Tuning a minibinder against an Acinetobacter DUF3887 protein

The surface this binder covers has two parts: an exposed strand edge with backbone groups free to hydrogen bond, and a neighbouring helix that mixes hydrophobic and charged side chains. It belongs to a DUF3887 domain-containing protein from Acinetobacter.

Target sequence: MKKLYKISLISSAFILGACDQVKNFSDQKKQELVAKLEQKMNEKMRELTEQEEQNAEALYIAIRDKDVATIEKLLEPQAYQEMQDDETALLELSSYIPYYDPLLKKERISFGNQYYVGEGHFVIATYLYDYGKSQNRYTVTFRADQTQKNIAGINIHRTFYSSQMKFN

Starting minibinder, 66 residues: MKLFLSRFHTKVLDENGKEKIVITDFLIITEEDEDGLVTITIVIYITDEDGNVIITIIIITFYKPQ

Co-folded model of the target and the binder:
Amino acid sequence: MKKLYKISLISSAFILGACDQVKNFSDQKKQELVAKLEQKMNEKMRELTEQEEQNAEALYIAIRDKDVATIEKLLEPQAYQEMQDDETALLELSSYIPYYDPLLKKERISFGNQYYVGEGHFVIATYLYDYGKSQNRYTVTFRADQTQKNIAGINIHRTFYSSQMKFN
Amino acid sequence: MKLFLSRFHTKVLDENGKEKIVITDFLIITEEDEDGLVTITIVIYITDEDGNVIITIIIITFYKPQ
Repeated sequence: MKKLYKISLISSAFILGACDQVKNFSDQKKQELVAKLEQKMNEKMRELTEQEEQNAEALYIAIRDKDVATIEKLLEPQAYQEMQDDETALLELSSYIPYYDPLLKKERISFGNQYYVGEGHFVIATYLYDYGKSQNRYTVTFRADQTQKNIAGINIHRTFYSSQMKFN
Repeated sequence: MKLFLSRFHTKVLDENGKEKIVITDFLIITEEDEDGLVTITIVIYITDEDGNVIITIIIITFYKPQ
């Protein structure tokens, strides 16, 4: 069975006089739009550098250890300031990363690019850190046009293997 | 004109537990003409390694509120 995603129509309600219009397209027009999308994507796509991969790992460890000096070296200044402004942010993020559970597997599970006219180009990776009874999804966002302090944000989402699992 | 592009390669598991790559593309274009008519074009294009394709195109038009 194929795994297919169907995206629901997003609609917006607007103040008086607004008109919403949904259009159906011929297959030829759809193919033209898709070809334009593919061309623009090929122009903007970029891989992470080896240094960026290493920096993502270094940041994960620095967060676990509450190593603020290393965190400051890796984050862009605005992201670092936001972490400093929320005194609970580092403590919460650090609490998701086990000190003593051995890491069983690390894998990059998602990788992509986002381009915003006027905002810039971002490269985003998600890593799965598997500790057996728990796992972390660690997402790192890089500003693609910078080489230093170019991590614009991170997120850590911790999931436990199963609440129904019993161990002796 | 505002432009947003996104392409992600994501590992997913198929119904047999095998890993495969799904590529998800977004294009969002926001345009406004001289009369204040705003057009938002959204293209969502999802492909997988088996050649399966899902495409959704949404166009929303409205006049800016005054």

All structures here are predicted, and every change in binding is a computational estimate rather than a measurement.

The binder's first strand pairs with the target's edge from I109 to V117, while its other strands face the helix. Each mutant is compared with the parent, the best design so far. Edited positions always belong to the binder.

What happens with F to W at position 8 and I to G at position 55?

Prediction: Computed binding goes down. On the first strand, W8 keeps phenylalanine's contacts with target F111, G112, Q114 and I124. On the fourth, G55 gives up target V34, and the pose shifts. Either the bulkier ring or the lost packing could be responsible.

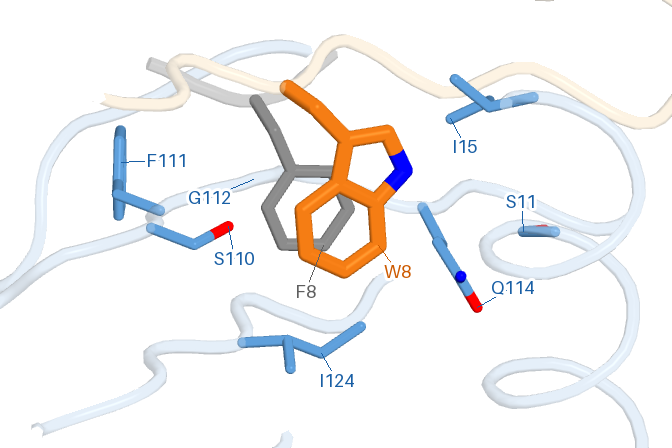
F to W at position 8, with the old side chain gray, the new one orange and target residues, including F111, Q114 and I124, blue. Throughout, dashed lines are the polar contacts of just the one model drawn; only those that persist from model to model count as bonds in the text.

How does L to E at position 27 fare?

Prediction: Computed binding goes down sharply. In the parent, this second-strand leucine rests against target L37. The mutant cannot be placed reliably, but a negative charge plausibly suits that hydrophobic spot poorly.

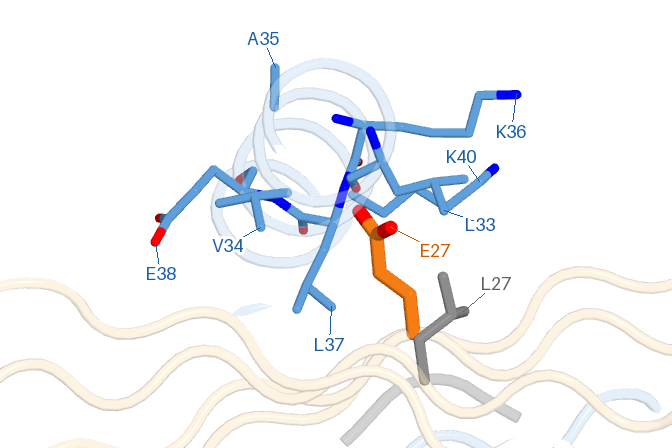
L to E at position 27, overlaid on the parent's pose, with target L33, L37 and E38.

What about R to F at position 7 with N to E at position 52?

Prediction: The pair sends computed binding down. F7 still meets target M41 and M45 but cannot form arginine's salt bridge to target E38. Loop position 52 has no stable target contact either way, making the lost bridge the likelier cause.

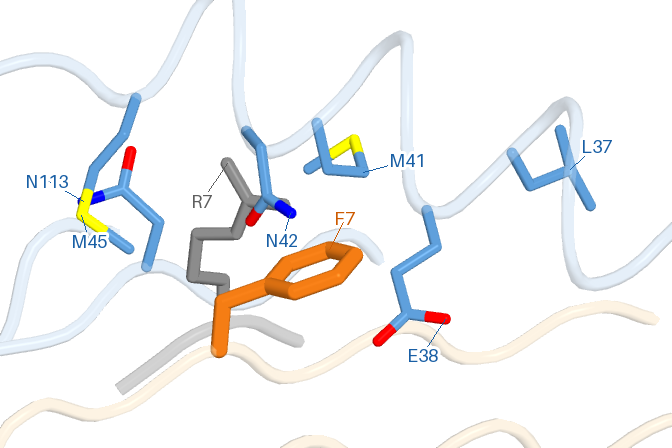
R to F at position 7, with target E38, M41 and M45.

And R to Y at position 7, on its own?

Prediction: Computed binding goes far down, and no dependable pose emerges. Arginine seems to matter because it combines a long stem for the target's methionines with a charged, hydrogen-bonding tip.

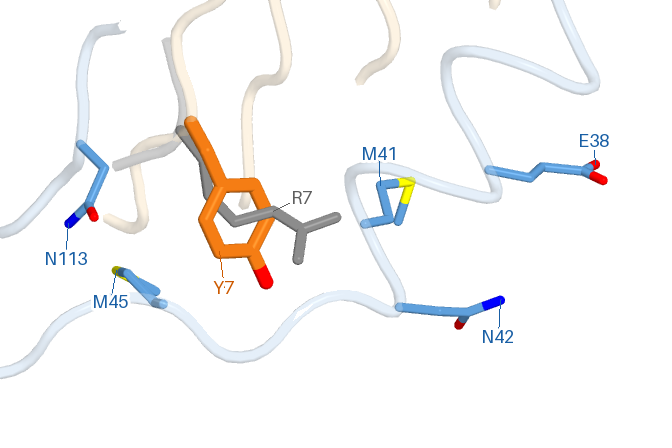
R to Y at position 7, with target E38, M41, N42 and M45.

What follows from L to I at position 3 and Y to K at position 45?

Prediction: Computed binding goes up, and this mutant becomes the parent. I3 holds target V117 as leucine does, through backbone and side chain. On the third strand, K45 loses tyrosine's contact with target V34, keeps target L37 and adds a salt bridge to target E38. That charge pairing may explain the gain, though neither edit is tested alone.

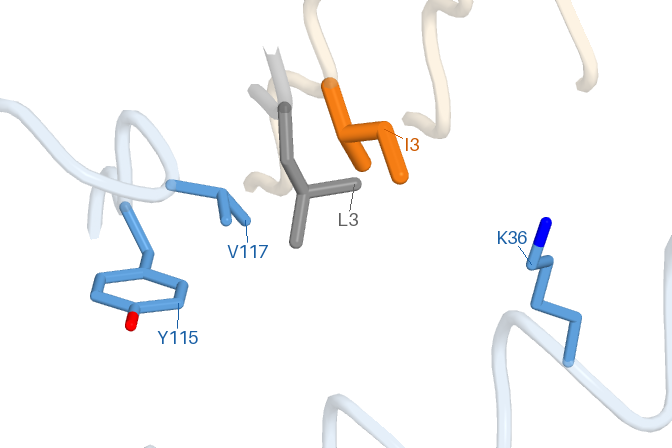
L to I at position 3, with target Y115 and V117.

What if F to W at position 8 comes with H to K at position 9?

Prediction: Computed binding goes down. W8 keeps the same partners and K9 gains a salt bridge to target E47, but the binder shifts, and its S6 loses a hydrogen bond to the backbone of target N113. Both tryptophan mutants fall behind, suggesting, without proving, that the ring is too large.

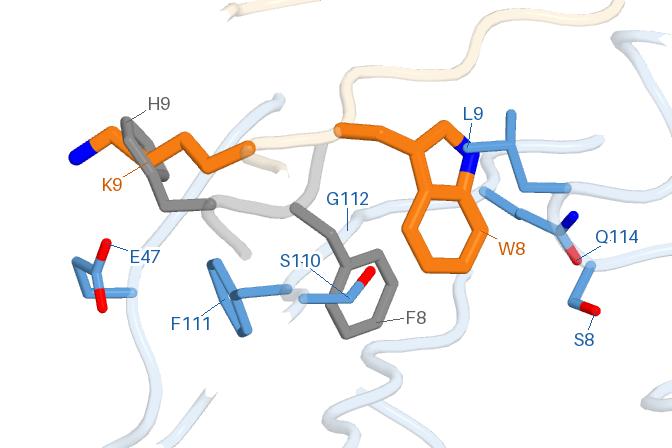
F to W at position 8 and H to K at position 9, with target E47, F111 and Q114.

How do F to N at position 4 and R to H at position 7 compare with the parent?

Prediction: They take computed binding down steeply. Binder N4 keeps target Y116 and hydrogen bonds to the backbone of target V117, but loses target Q114. Binder H7 retains the methionine contacts without the bridge to target E38. Both losses may contribute.

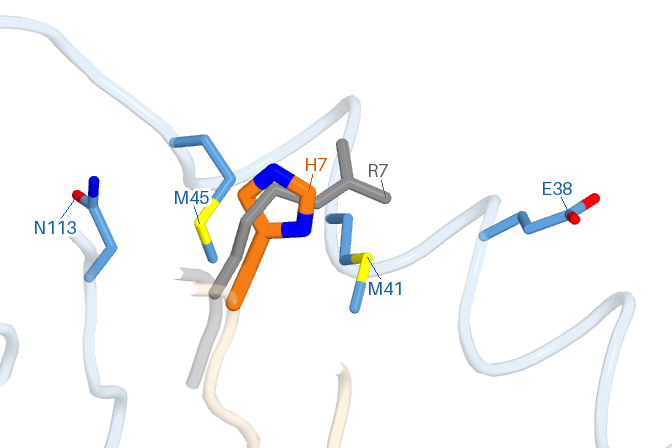
R to H at position 7, with target E38, M41 and M45.

What comes of R to G at position 7 with L to V at position 27?

Prediction: Computed binding goes down a long way, leaving no trustworthy pose. Glycine removes the side chain that reaches target E38, M41 and M45, and valine shortens the one facing target L37. Their effects cannot be separated.

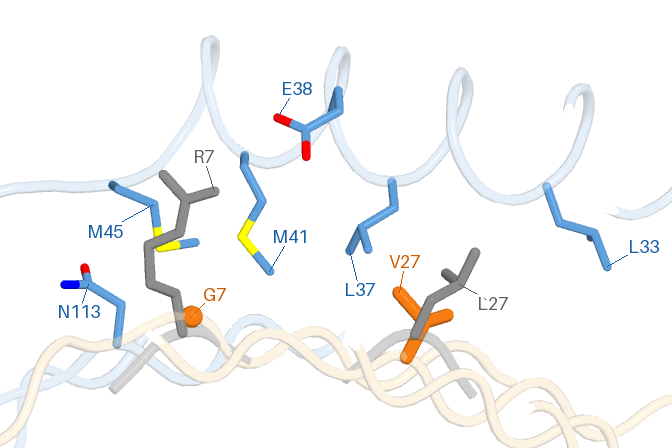
R to G at position 7 and L to V at position 27, overlaid on the parent's pose, with target L37, E38 and M41.

Where do I to L at position 58 and I to V at position 60 lead?

Prediction: Computed binding goes up, so both edits carry forward. These fourth-strand residues are peripheral: position 58 trades glancing contacts with target S8 and L9 for one with target L33, and position 60 stops grazing target I7. The pose shifts and some packing elsewhere disappears, so the contacts do not explain the gain.

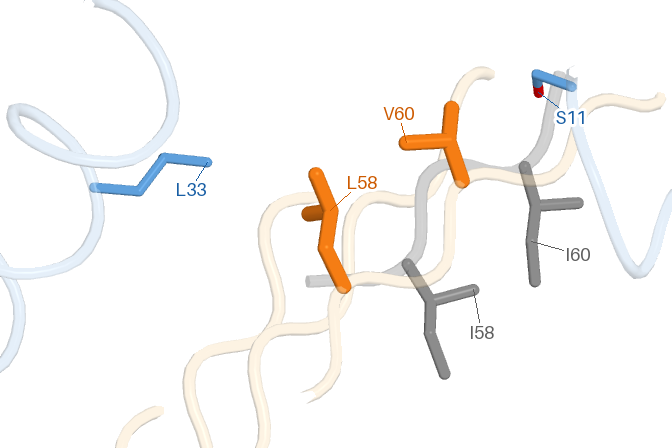
I to L at position 58 and I to V at position 60, with the old binder overlaid on the new pose, beside target S11 and L33.

What about L to K at position 27 with V to S at position 60?

Prediction: Here computed binding goes down. K27 forms a salt bridge to target E38 but abandons leucine's packing against target L33 and L37, while position 60 stays out of steady contact. The bridge seems a poor trade for hydrophobic cover, although serine may also play a part.

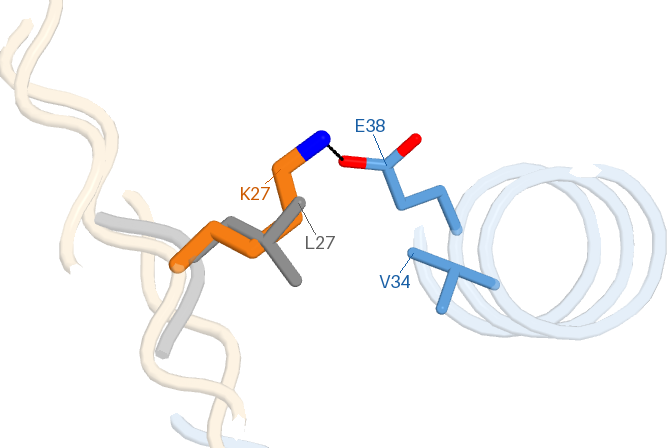
L to K at position 27, with the old binder overlaid on the new pose, beside target V34 and E38.

How does L to I at position 27 fare?

Prediction: Computed binding goes up, making this the new parent. I27 lies against target L37 and M41 instead of L33 and L37. As the pose adjusts, binder I3 reaches target L37, binder L5 reaches target V117, and binder R7 hydrogen bonds to target N42. Isoleucine keeps leucine's size and hydrophobicity but branches nearer the backbone, a shape that favors strands and may seat this one better against the helix.

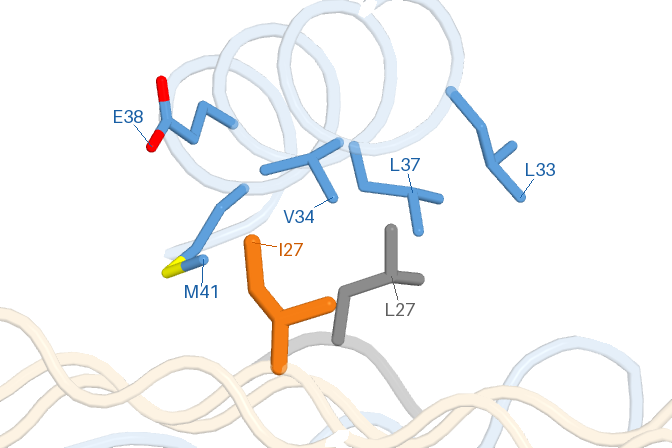
L to I at position 27, with target L33, L37 and M41.

What does V to W at position 60 do?

Prediction: Computed binding stays about level, and the parent is kept. Valine only brushes target S8 and tryptophan finds no lasting partner, so the extra bulk appears to go unused.

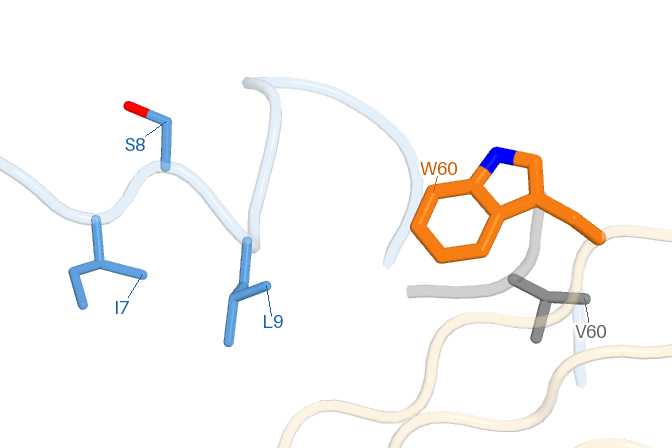
V to W at position 60, with target I7, S8 and L9.

What happens with S to N at position 6 and H to Y at position 9?

Prediction: Computed binding goes down heavily. Binder N6 loses serine's hydrogen bond to the backbone of target N113. Binder Y9 keeps target F111 but loses a backbone hydrogen bond with target S110. Together, the larger side chains may disturb the strand pairing.

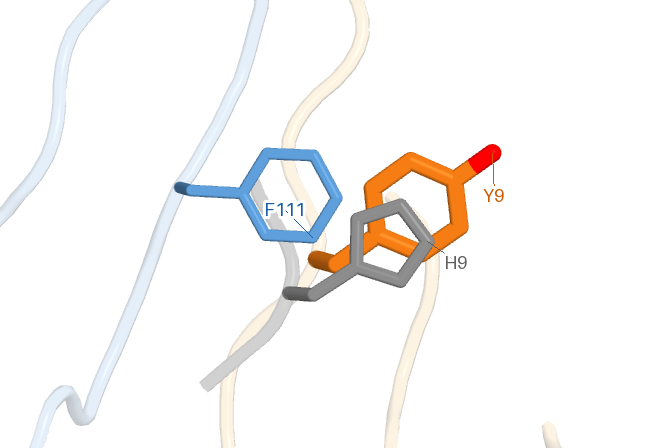
H to Y at position 9, with target F111.

And F to S at position 4 with H to N at position 9?

Prediction: This mutant's computed binding goes down. N9 preserves histidine's contacts, whereas S4 keeps target Y116 but no longer covers target Q114. Binder F8 also slips off target F111. The missing ring at position 4 is the likelier cause, though it is not isolated.

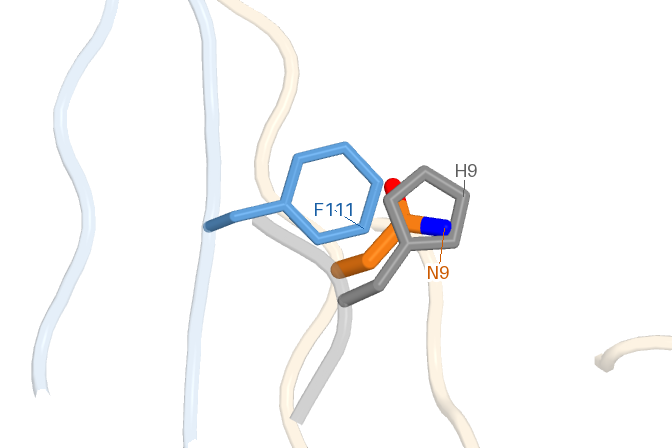
H to N at position 9, with target F111.

What follows from F to I at position 8 and D to L at position 25?

Prediction: Computed binding goes down. I8 keeps only target G112, losing F111, Q114 and I124, while second-strand position 25 moves from target M41 to E38. Isoleucine probably cannot span the patch that the flat ring covers, though L25 may share the blame.

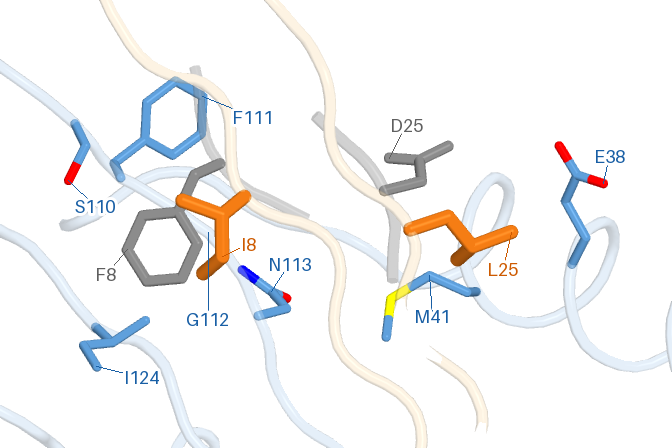
F to I at position 8 and D to L at position 25, with target E38, M41, F111 and I124.

How about D to F at position 25 with F to W at position 62?

Prediction: These edits bring computed binding down. F25 touches target E38 as well as M41, and position 62 has no stable contact before or after. The ring may nudge the binder out of place, since its L5 loses target K40 and V117 and its S6 loses the bond to target N113.

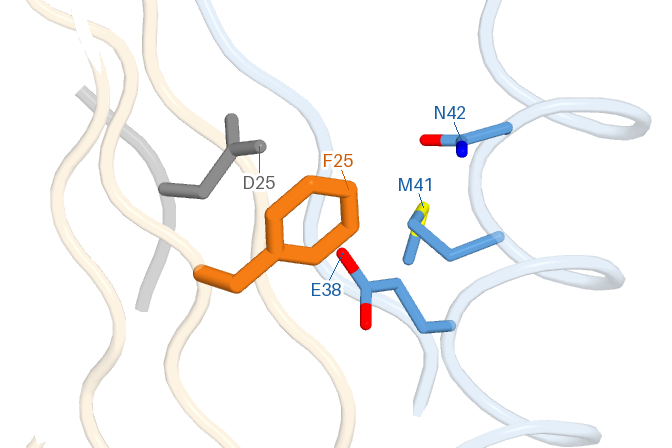
D to F at position 25, with target E38, M41 and N42.

What does I to Y at position 55 do?

Prediction: Computed binding is essentially unchanged, and the parent stays. The pose shifts, but neither side chain steadily touches the target, which probably explains the indifference.

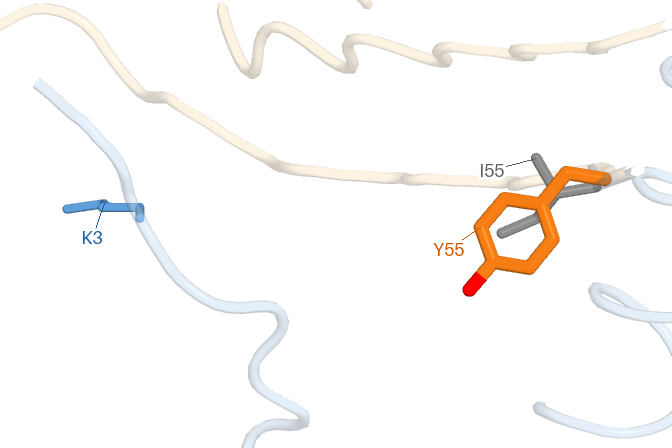
I to Y at position 55, with target K3.

The best design overall carries L to I at positions 3 and 27, Y to K at position 45, I to L at position 58 and I to V at position 60. Its computed binding is far above the start's, and its interface is predicted with confidence.

Final sequence: MKIFLSRFHTKVLDENGKEKIVITDFIIITEEDEDGLVTITIVIKITDEDGNVIITILIVTFYKPQ

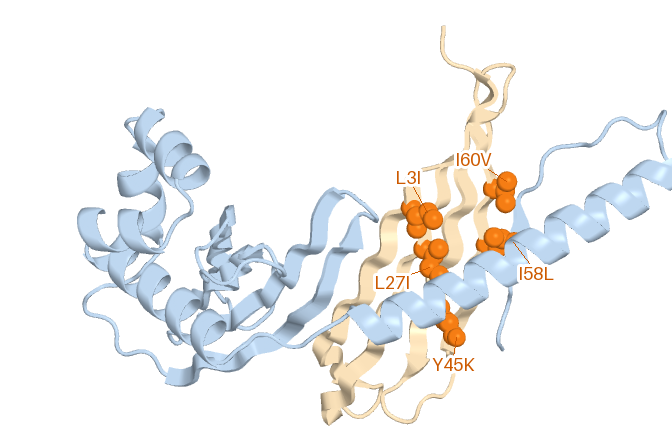
The final complex, with the target pale blue, the binder pale orange and side chains that differ from the start as orange spheres.

Along the target's strand edge, the predictions favor backbone pairing through binder positions 3, 5, 7, 9 and 11. They favor phenylalanine at 4, over target Q114 and Y116, and at 8, over target F111 and I124, along with a small hydrogen-bonding serine at 6, although this evidence comes from paired edits. Arginine is preferred at 7, where it reaches target N42 and M45.

Against the helix, the predictions favor aliphatic side chains at 3, 5 and 27 around target L37 and M41, especially isoleucine at 27, with lysine at 45 pairing with target E38. They argue against replacing R7, putting a charge at 27 and, less certainly, resizing F8 or placing a large hydrophobic residue at 25. Larger side chains at 55 or 60 bring no predicted benefit.